# Nanobody swaps against a bacterial acylphosphatase

The target, a bacterial acylphosphatase: MNARAVREYALIEGEVQGVGFRWFVRSCALRFSLTGWVRNRCDGAVELEAQGEPAALEAFFELVREGPRFAEVRSLTRRRVGIESGYHFEIVF

The starting nanobody (VHH): QVQLVESGGGLVQAGGSLRLSCAASGSTIDDFVMGWYRQAPGKQRELVAAIFFSGGTKYADSVKGRFTISRGNAKNTVYLQMNSLSVEDTAVYYCAASDFYTLVGGGLESPWDYWGQGTQVTVSS

Here is the predicted structure of the unmutated complex.
Amino acid sequence: MNARAVREYALIEGEVQGVGFRWFVRSCALRFSLTGWVRNRCDGAVELEAQGEPAALEAFFELVREGPRFAEVRSLTRRRVGIESGYHFEIVF
Amino acid sequence: QVQLVESGGGLVQAGGSLRLSCAASGSTIDDFVMGWYRQAPGKQRELVAAIFFSGGTKYADSVKGRFTISRGNAKNTVYLQMNSLSVEDTAVYYCAASDFYTLVGGGLESPWDYWGQGTQVTVSS
Repeated sequence: MNARAVREYALIEGEVQGVGFRWFVRSCALRFSLTGWVRNRCDGAVELEAQGEPAALEAFFELVREGPRFAEVRSLTRRRVGIESGYHFEIVF
Repeated sequence: QVQLVESGGGLVQAGGSLRLSCAASGSTIDDFVMGWYRQAPGKQRELVAAIFFSGGTKYADSVKGRFTISRGNAKNTVYLQMNSLSVEDTAVYYCAASDFYTLVGGGLESPWDYWGQGTQVTVSS
């Protein structure tokens, strides 16, 4: 049975900048073979898009919700978005 | 735009079971978070159950173990199986949908842009 990839946008708010959050996200994304991107927003939030198998995305978001040491994730917003081609997970500055 | 129509409500004796359906039209529910809310007379509307994009679920403490939310995506329909009903479950039940959600602490928030008109569930003793 073939699984289809899905893609989500997420917004992470809290004490999430300046604590290695983007590098943590990329590390998790690579672990679960996800493609997409992550970046800091000027308002202090972190935003990302991640694409891959639905179960992998759920595992990924469980780790993101916990965050790295010294981060505090106060809210996590998720929205489905359209599939995009790509093979990498990049930190965008 | 999405339209939601609930069905399956009615009168049931305490201890009984009922299954609610929420049929969607206008768009597929694959990409929506779906929820069931209820409102008893004189009370505020409360979340009963939600089902996320991935199939994960969340339940109000008062219904855990008794109610089950599920999707029939081929039928574009969301279900609420309600078992071991008691008079405290008497309410109008509403189906709701949104294309995004936010987890805040232990809570679920969503704009819930789409609502059905509700179906009455009455539990008699």

The site centred on a target strand running from R74 to R80, with E58 and R65 on helical surface nearby. The binder's CDR3 lay along that strand, pairing its backbone with target L76 and R78. CDR2 met target E58 and the arginine run R78, R79 and R80, while CDR1 reached R80. Residues are numbered sequentially along each chain, without an antibody numbering scheme.

All structures and binding effects described here were computed, and only experiments could confirm them. Each candidate was built on the running best, initially the starting nanobody, and compared with it.

## K58Y

The CDR2 swap K58Y left predicted binding about the same. Neither the lysine nor the tyrosine kept up any contact with the target, so trading a charge for an aromatic ring probably had little to act on. The swap was not kept.

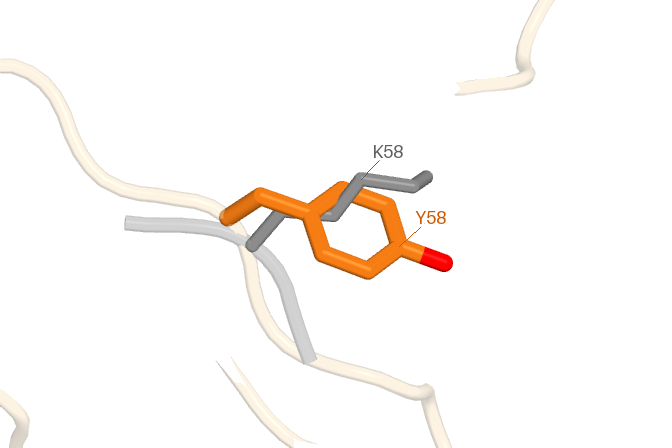
Binder K58Y, with the old side chain in gray and the new in orange; target residues, blue in close-ups, are too distant to appear here. Here and below, any dashes link polar atoms that lie close in one sampled model; only those that persist from model to model count as bonds in the text.

## F53T

With F53T in CDR2, the candidate was a far poorer predicted binder. The phenylalanine had rested against target R78, R79 and R80, whereas threonine reached only R80. An aromatic ring offers a broad face to arginine's long chain and flat charged tip, and a small branched residue probably could not cover the same surface.

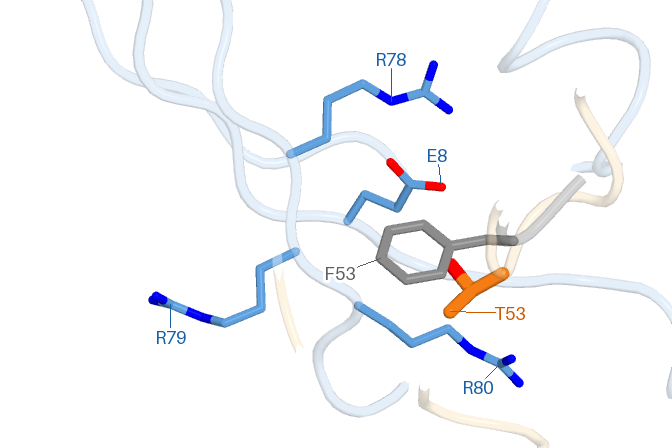
Binder F53T beside target E8, R78, R79 and R80.

## F53H and S54G

The predicted effect of pairing F53H with S54G was negative. Histidine stayed against target R79 and R80 and added a backbone hydrogen bond with R80, but lost R78. Glycine gave up the serine's hydrogen bond to target E58 and only grazed E8, P54 and E58. Either loss, or a more flexible CDR2, could have been responsible.

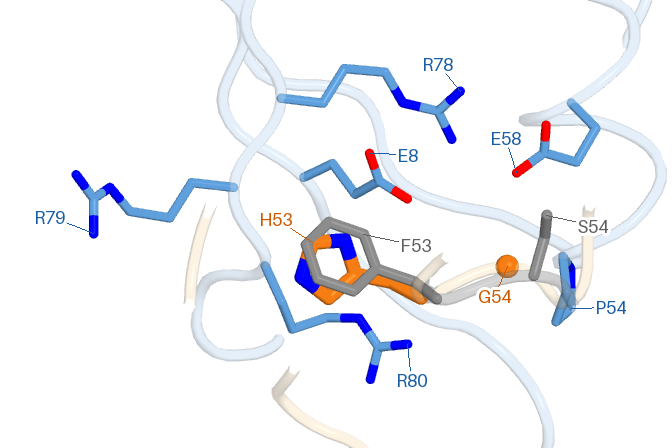
Binder F53H and S54G among target E8, P54, E58 and R78 to R80.

## S54A

On the starting nanobody, S54A was neutral for predicted binding. Serine had touched and hydrogen-bonded to target E58; alanine dropped the bond but nestled against both P54 and E58. The added nonpolar contact may have offset the polar one that was lost. The running best kept its serine.

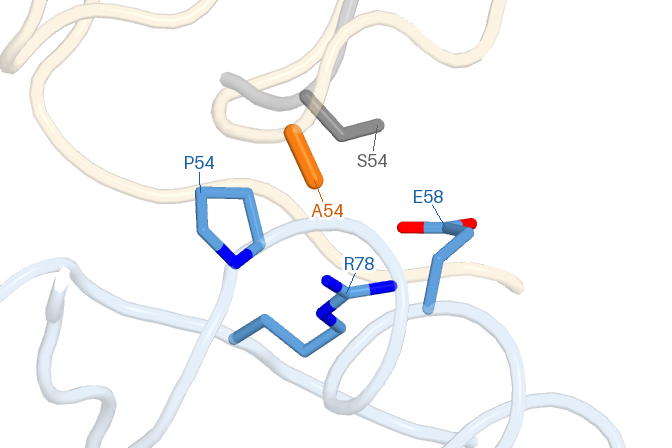
Binder S54A with target P54, E58 and R78.

## F53R

F53R was predicted to destabilize the complex severely. The candidate could not be placed reliably on the target, so it had no new contacts to interpret. The swap put a positive charge where a ring had lain against target R78, R79 and R80, making repulsion a plausible cause.

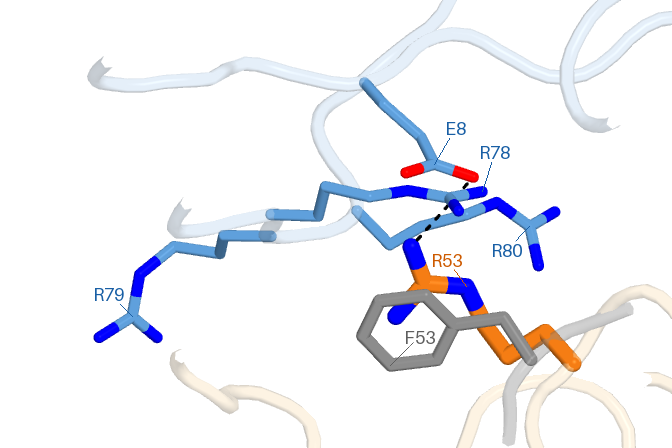
Binder F53R shown with target E8 and R78 to R80.

## Y101V and L103I

Together, the CDR3 swaps Y101V and L103I gave a poorer predicted binder. Valine preserved the backbone pairing with target R78 but lost the tyrosine's packing and additional hydrogen bond there. Isoleucine, like leucine, touched target R65 and paired with the L76 backbone. The contacts pointed toward the missing ring, although neither swap was tested alone.

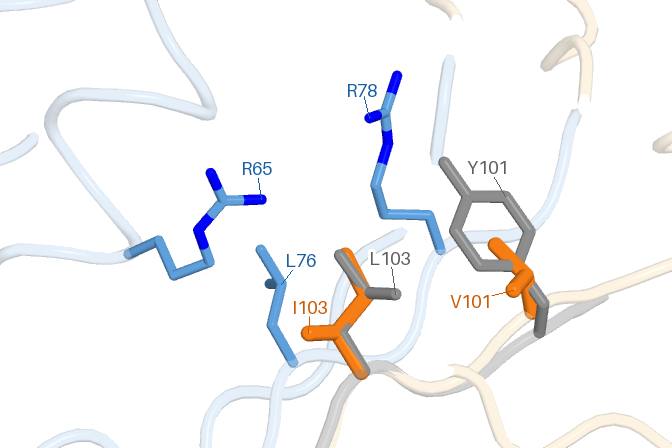
Binder Y101V and L103I alongside target R65, L76 and R78.

## V104I

Predicted binding hardly moved with V104I. The valine in CDR3 had only brushed target R74 and S75, and the longer isoleucine settled against S75. Extra contact with a small polar residue apparently offered little, and the starting nanobody remained the running best.

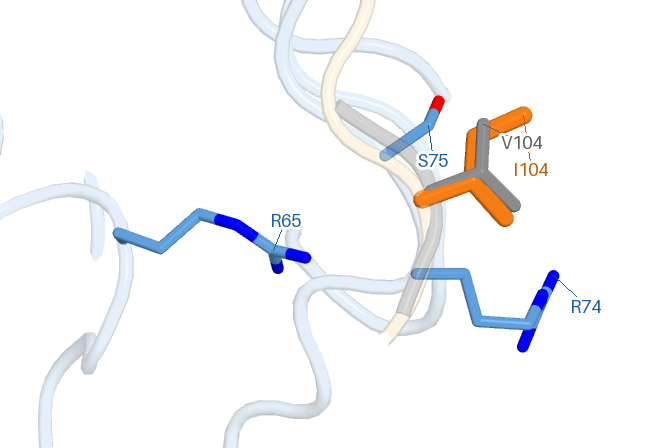
Binder V104I near target R65, R74 and S75.

## G107R

G107R in CDR3 was predicted to stabilize the complex, and this candidate became the running best. Neither glycine nor arginine had a lasting target contact, so direct interactions did not explain the gain. Nearby, however, binder G105 acquired a backbone-to-backbone hydrogen bond with target R74. Replacing a flexible glycine may have favored a loop shape that extended the strand pairing.

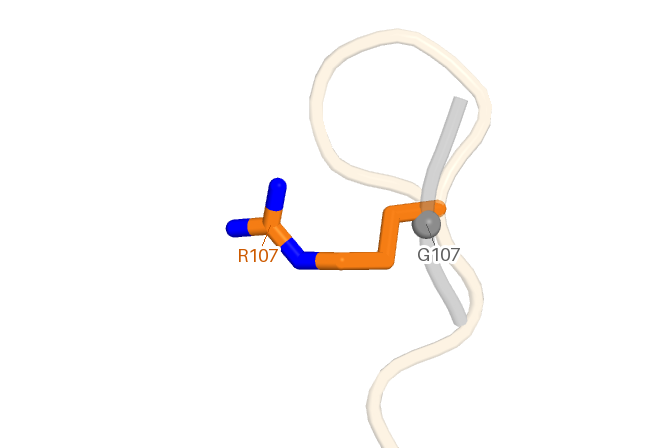
Binder G107R, with no target residue near enough to be drawn.

## L103A

On the new running best, L103A had a negative predicted effect. Alanine still touched target R65 and paired with L76, but the backbone bond between binder G105 and target R74 disappeared. Leucine's greater bulk may have helped seat the neighboring part of the loop.

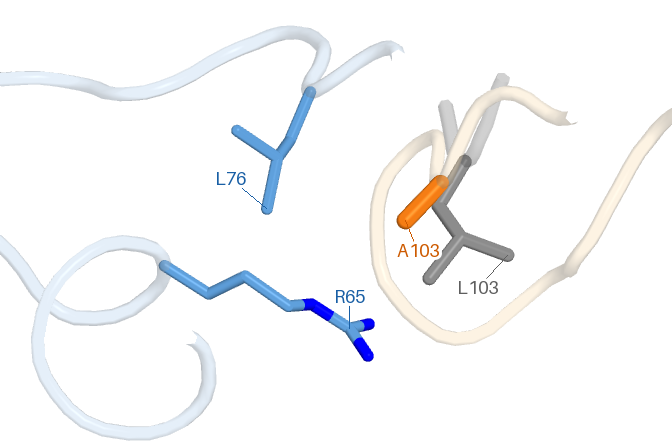
Binder L103A next to target R65 and L76.

## Y101T and L103A

Combining Y101T with L103A produced a much poorer predicted binder. The original residues had engaged target R78, R65 and L76, and without them no dependable bound arrangement emerged. Since L103A alone had cost less, Y101T appeared to add to the damage, perhaps because threonine could not replace the ring against R78.

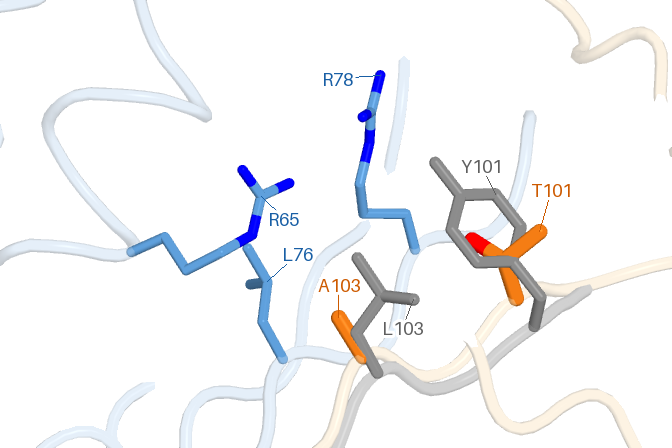
Binder Y101T and L103A with target R65, L76 and R78.

## F100V and Y101F

Combining F100V with Y101F produced a better predicted binder, and both swaps joined G107R in the running best. Valine kept contact with target R79 but let go of T77. Phenylalanine retained the packing and backbone pairing with target R78, losing only the tyrosine's extra hydrogen bond, which suggested that the hydroxyl was dispensable.

Elsewhere, binder D30 and D99 gained backbone hydrogen bonds with target R80, binder S54 reached target P54, and binder D31 stopped packing against R80. The interface may have settled into a closer fit, but this candidate alone could not show which swap was responsible.

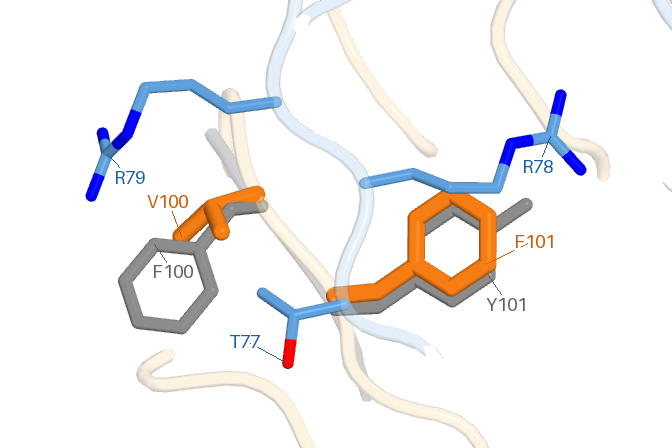
Binder F100V and Y101F along target T77, R78 and R79.

## G106Y

G106Y made no appreciable difference to predicted binding and was not carried forward. Tyrosine merely skimmed target R65, as glycine had. This part of CDR3 seemed to have room for a ring but no surface that rewarded one.

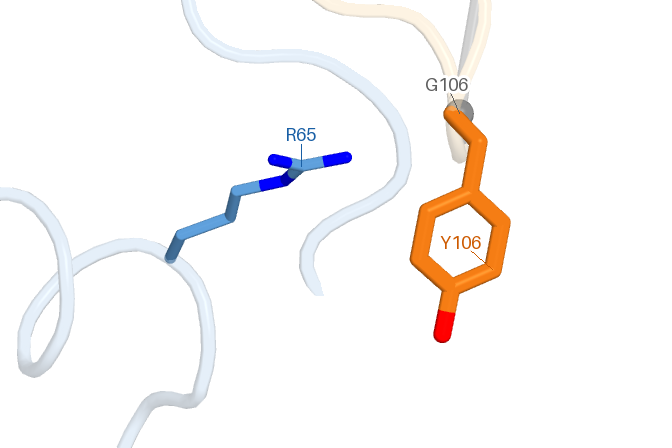
Binder G106Y near target R65.

## S54N and F101Q

S54N and F101Q were jointly predicted to destabilize the complex. In the running best, binder S54 hydrogen-bonded to target E8 and lay against P54 and E58; asparagine kept the P54 contact and bonded to E58 and R80 instead. Glutamine held the backbone pairing with target R78 but lost the ring's packing.

Binder F53 also slipped off target E8 and R80, and binder D99 lost its backbone bond with R80, although D31 regained packing there. The new polar contacts apparently did not repay these losses, and the cost could not be assigned to either swap.

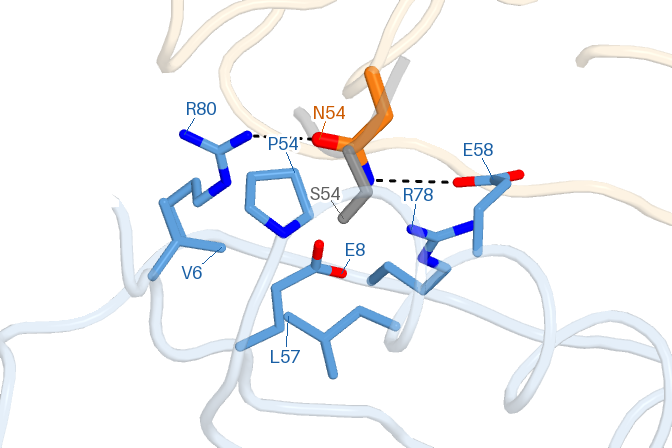
Binder S54N amid target E8, P54, L57, E58, R78 and R80.

## V104W

The predicted effect of V104W was negligible, so valine stayed. Tryptophan leaned on target S75, where valine had made only glancing contact with R74 and S75. As with isoleucine earlier, more bulk at this position brought contact without a predicted benefit.

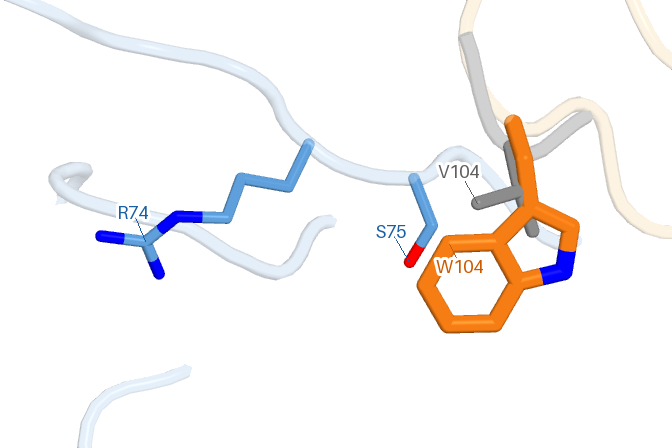
Binder V104W beside target R74 and S75.

## T102Y

T102Y had a strongly negative predicted effect. Threonine had both packed against and hydrogen-bonded to target T77, in the middle of the paired stretch of CDR3. The tyrosine candidate yielded no trustworthy model of the complex. Threonine is compact and favors extended strands, so a large ring may have crowded the pairing as well as removing the bond.

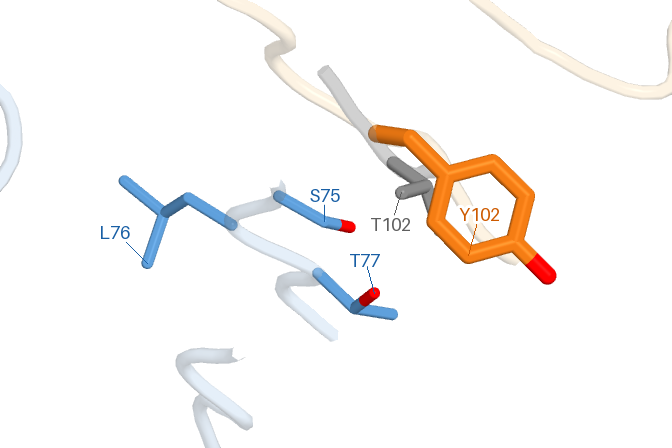
Binder T102Y with target S75, L76 and T77.

## S54A with F100V, Y101F and G107R in place

Tried again, S54A gave a better predicted binder and entered the running best. Alanine gave up the serine's hydrogen bond to target E8, kept contact with P54 and E58, and reached L57. Binder G56 also gained a backbone hydrogen bond to target E58.

On the starting nanobody, the same swap had been neutral and had not reached L57. The intervening CDR3 swaps may have shifted CDR2 enough for a methyl group to fit against the target's proline and leucine. The value of the swap thus depended on the rest of the binder.

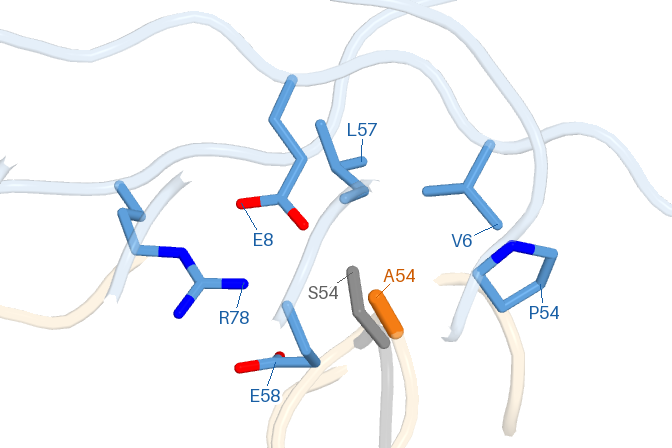
Binder S54A among target V6, E8, P54, L57, E58 and R78.

## F53K

F53K made the nanobody a far poorer predicted binder. Phenylalanine had by then spanned target E8, R78, R79 and R80, and with lysine the binding geometry became uncertain. As with F53R, a lost ring and a positive charge among arginines were the likely causes, even with the acidic E8 nearby.

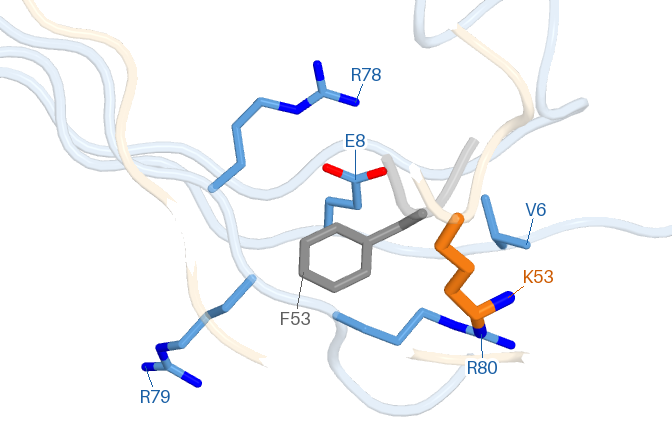
Binder F53K shown with target V6, E8 and R78 to R80.

## D30S

The CDR1 swap D30S left predicted binding essentially unchanged and was not adopted. Aspartate had formed a salt bridge with target R4 and a backbone hydrogen bond with R80, while serine held no persistent contact. The contacts did not explain this tolerance, though salt bridges exposed to water often contribute little.

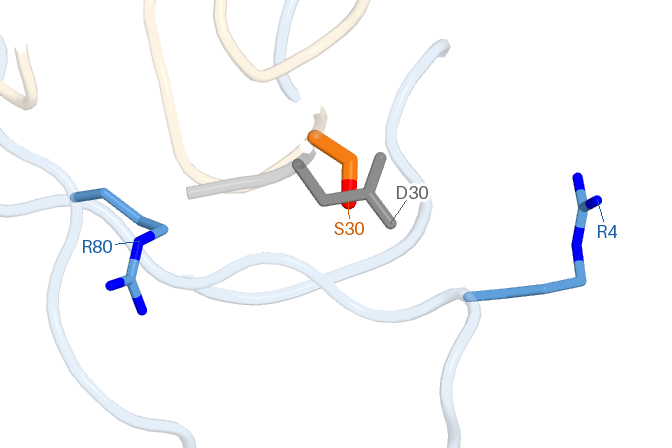
Binder D30S near target R4 and R80.

## V100F

The reversal V100F was neutral in its predicted effect, and the running best kept valine. Both residues lay against target R79, although the candidate lost the salt bridge between binder D31 and target R80. The result hinted that Y101F had mattered more in the earlier pair, but S54A had since changed the background.

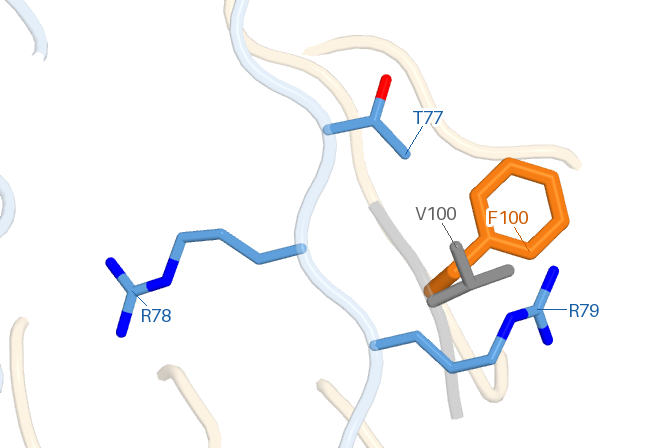
Binder V100F along target T77, R78 and R79.

## The design with S54A, F100V, Y101F and G107R

The best design overall carried S54A, F100V, Y101F and G107R. It was a far better predicted binder than the starting nanobody, and its interface was modelled with confidence.

Its sequence: QVQLVESGGGLVQAGGSLRLSCAASGSTIDDFVMGWYRQAPGKQRELVAAIFFAGGTKYADSVKGRFTISRGNAKNTVYLQMNSLSVEDTAVYYCAASDVFTLVGGRLESPWDYWGQGTQVTVSS

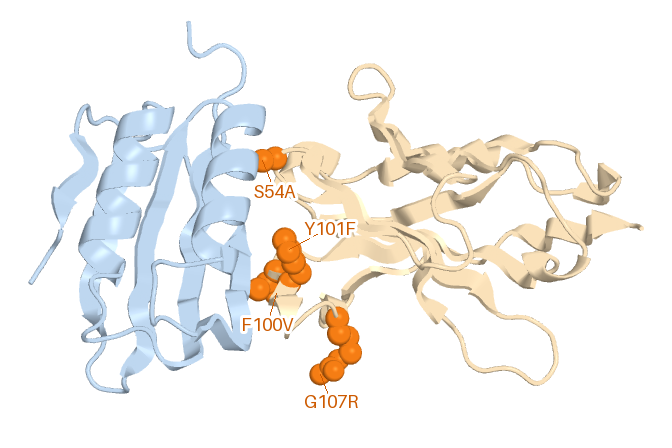
The whole final complex, with the target in pale blue, the binder in pale orange and the side chains that differ from the start as orange spheres.

## What the predictions favored

The predictions favored a CDR3 paired along the target strand, with binder D99, F101, L103 and G105 bonded backbone to backbone with target R80, R78, L76 and R74, respectively. The preferred side chains were an aromatic ring at binder position 101 against target R78, a compact threonine at 102 against T77, and leucine at 103 against R65. Arginine at binder position 107 helped, apparently indirectly.

In CDR2, they favored phenylalanine at 53 across the target's arginine run and, once the CDR3 swaps were present, a small nonpolar alanine at 54 against target P54 and L57. Binder D30, D31 and D99 supplied salt bridges to target arginines, although D30 was replaceable and the others were never swapped. Binder positions 58, 100, 104 and 106 were indifferent to the single swaps tried.

The changes to avoid, by these predictions, were a small or positively charged residue at binder position 53, a bulky ring at 102, and trimming 103 to alanine. Every candidate without a ring at 101 was also a poorer predicted binder, though each carried a second swap.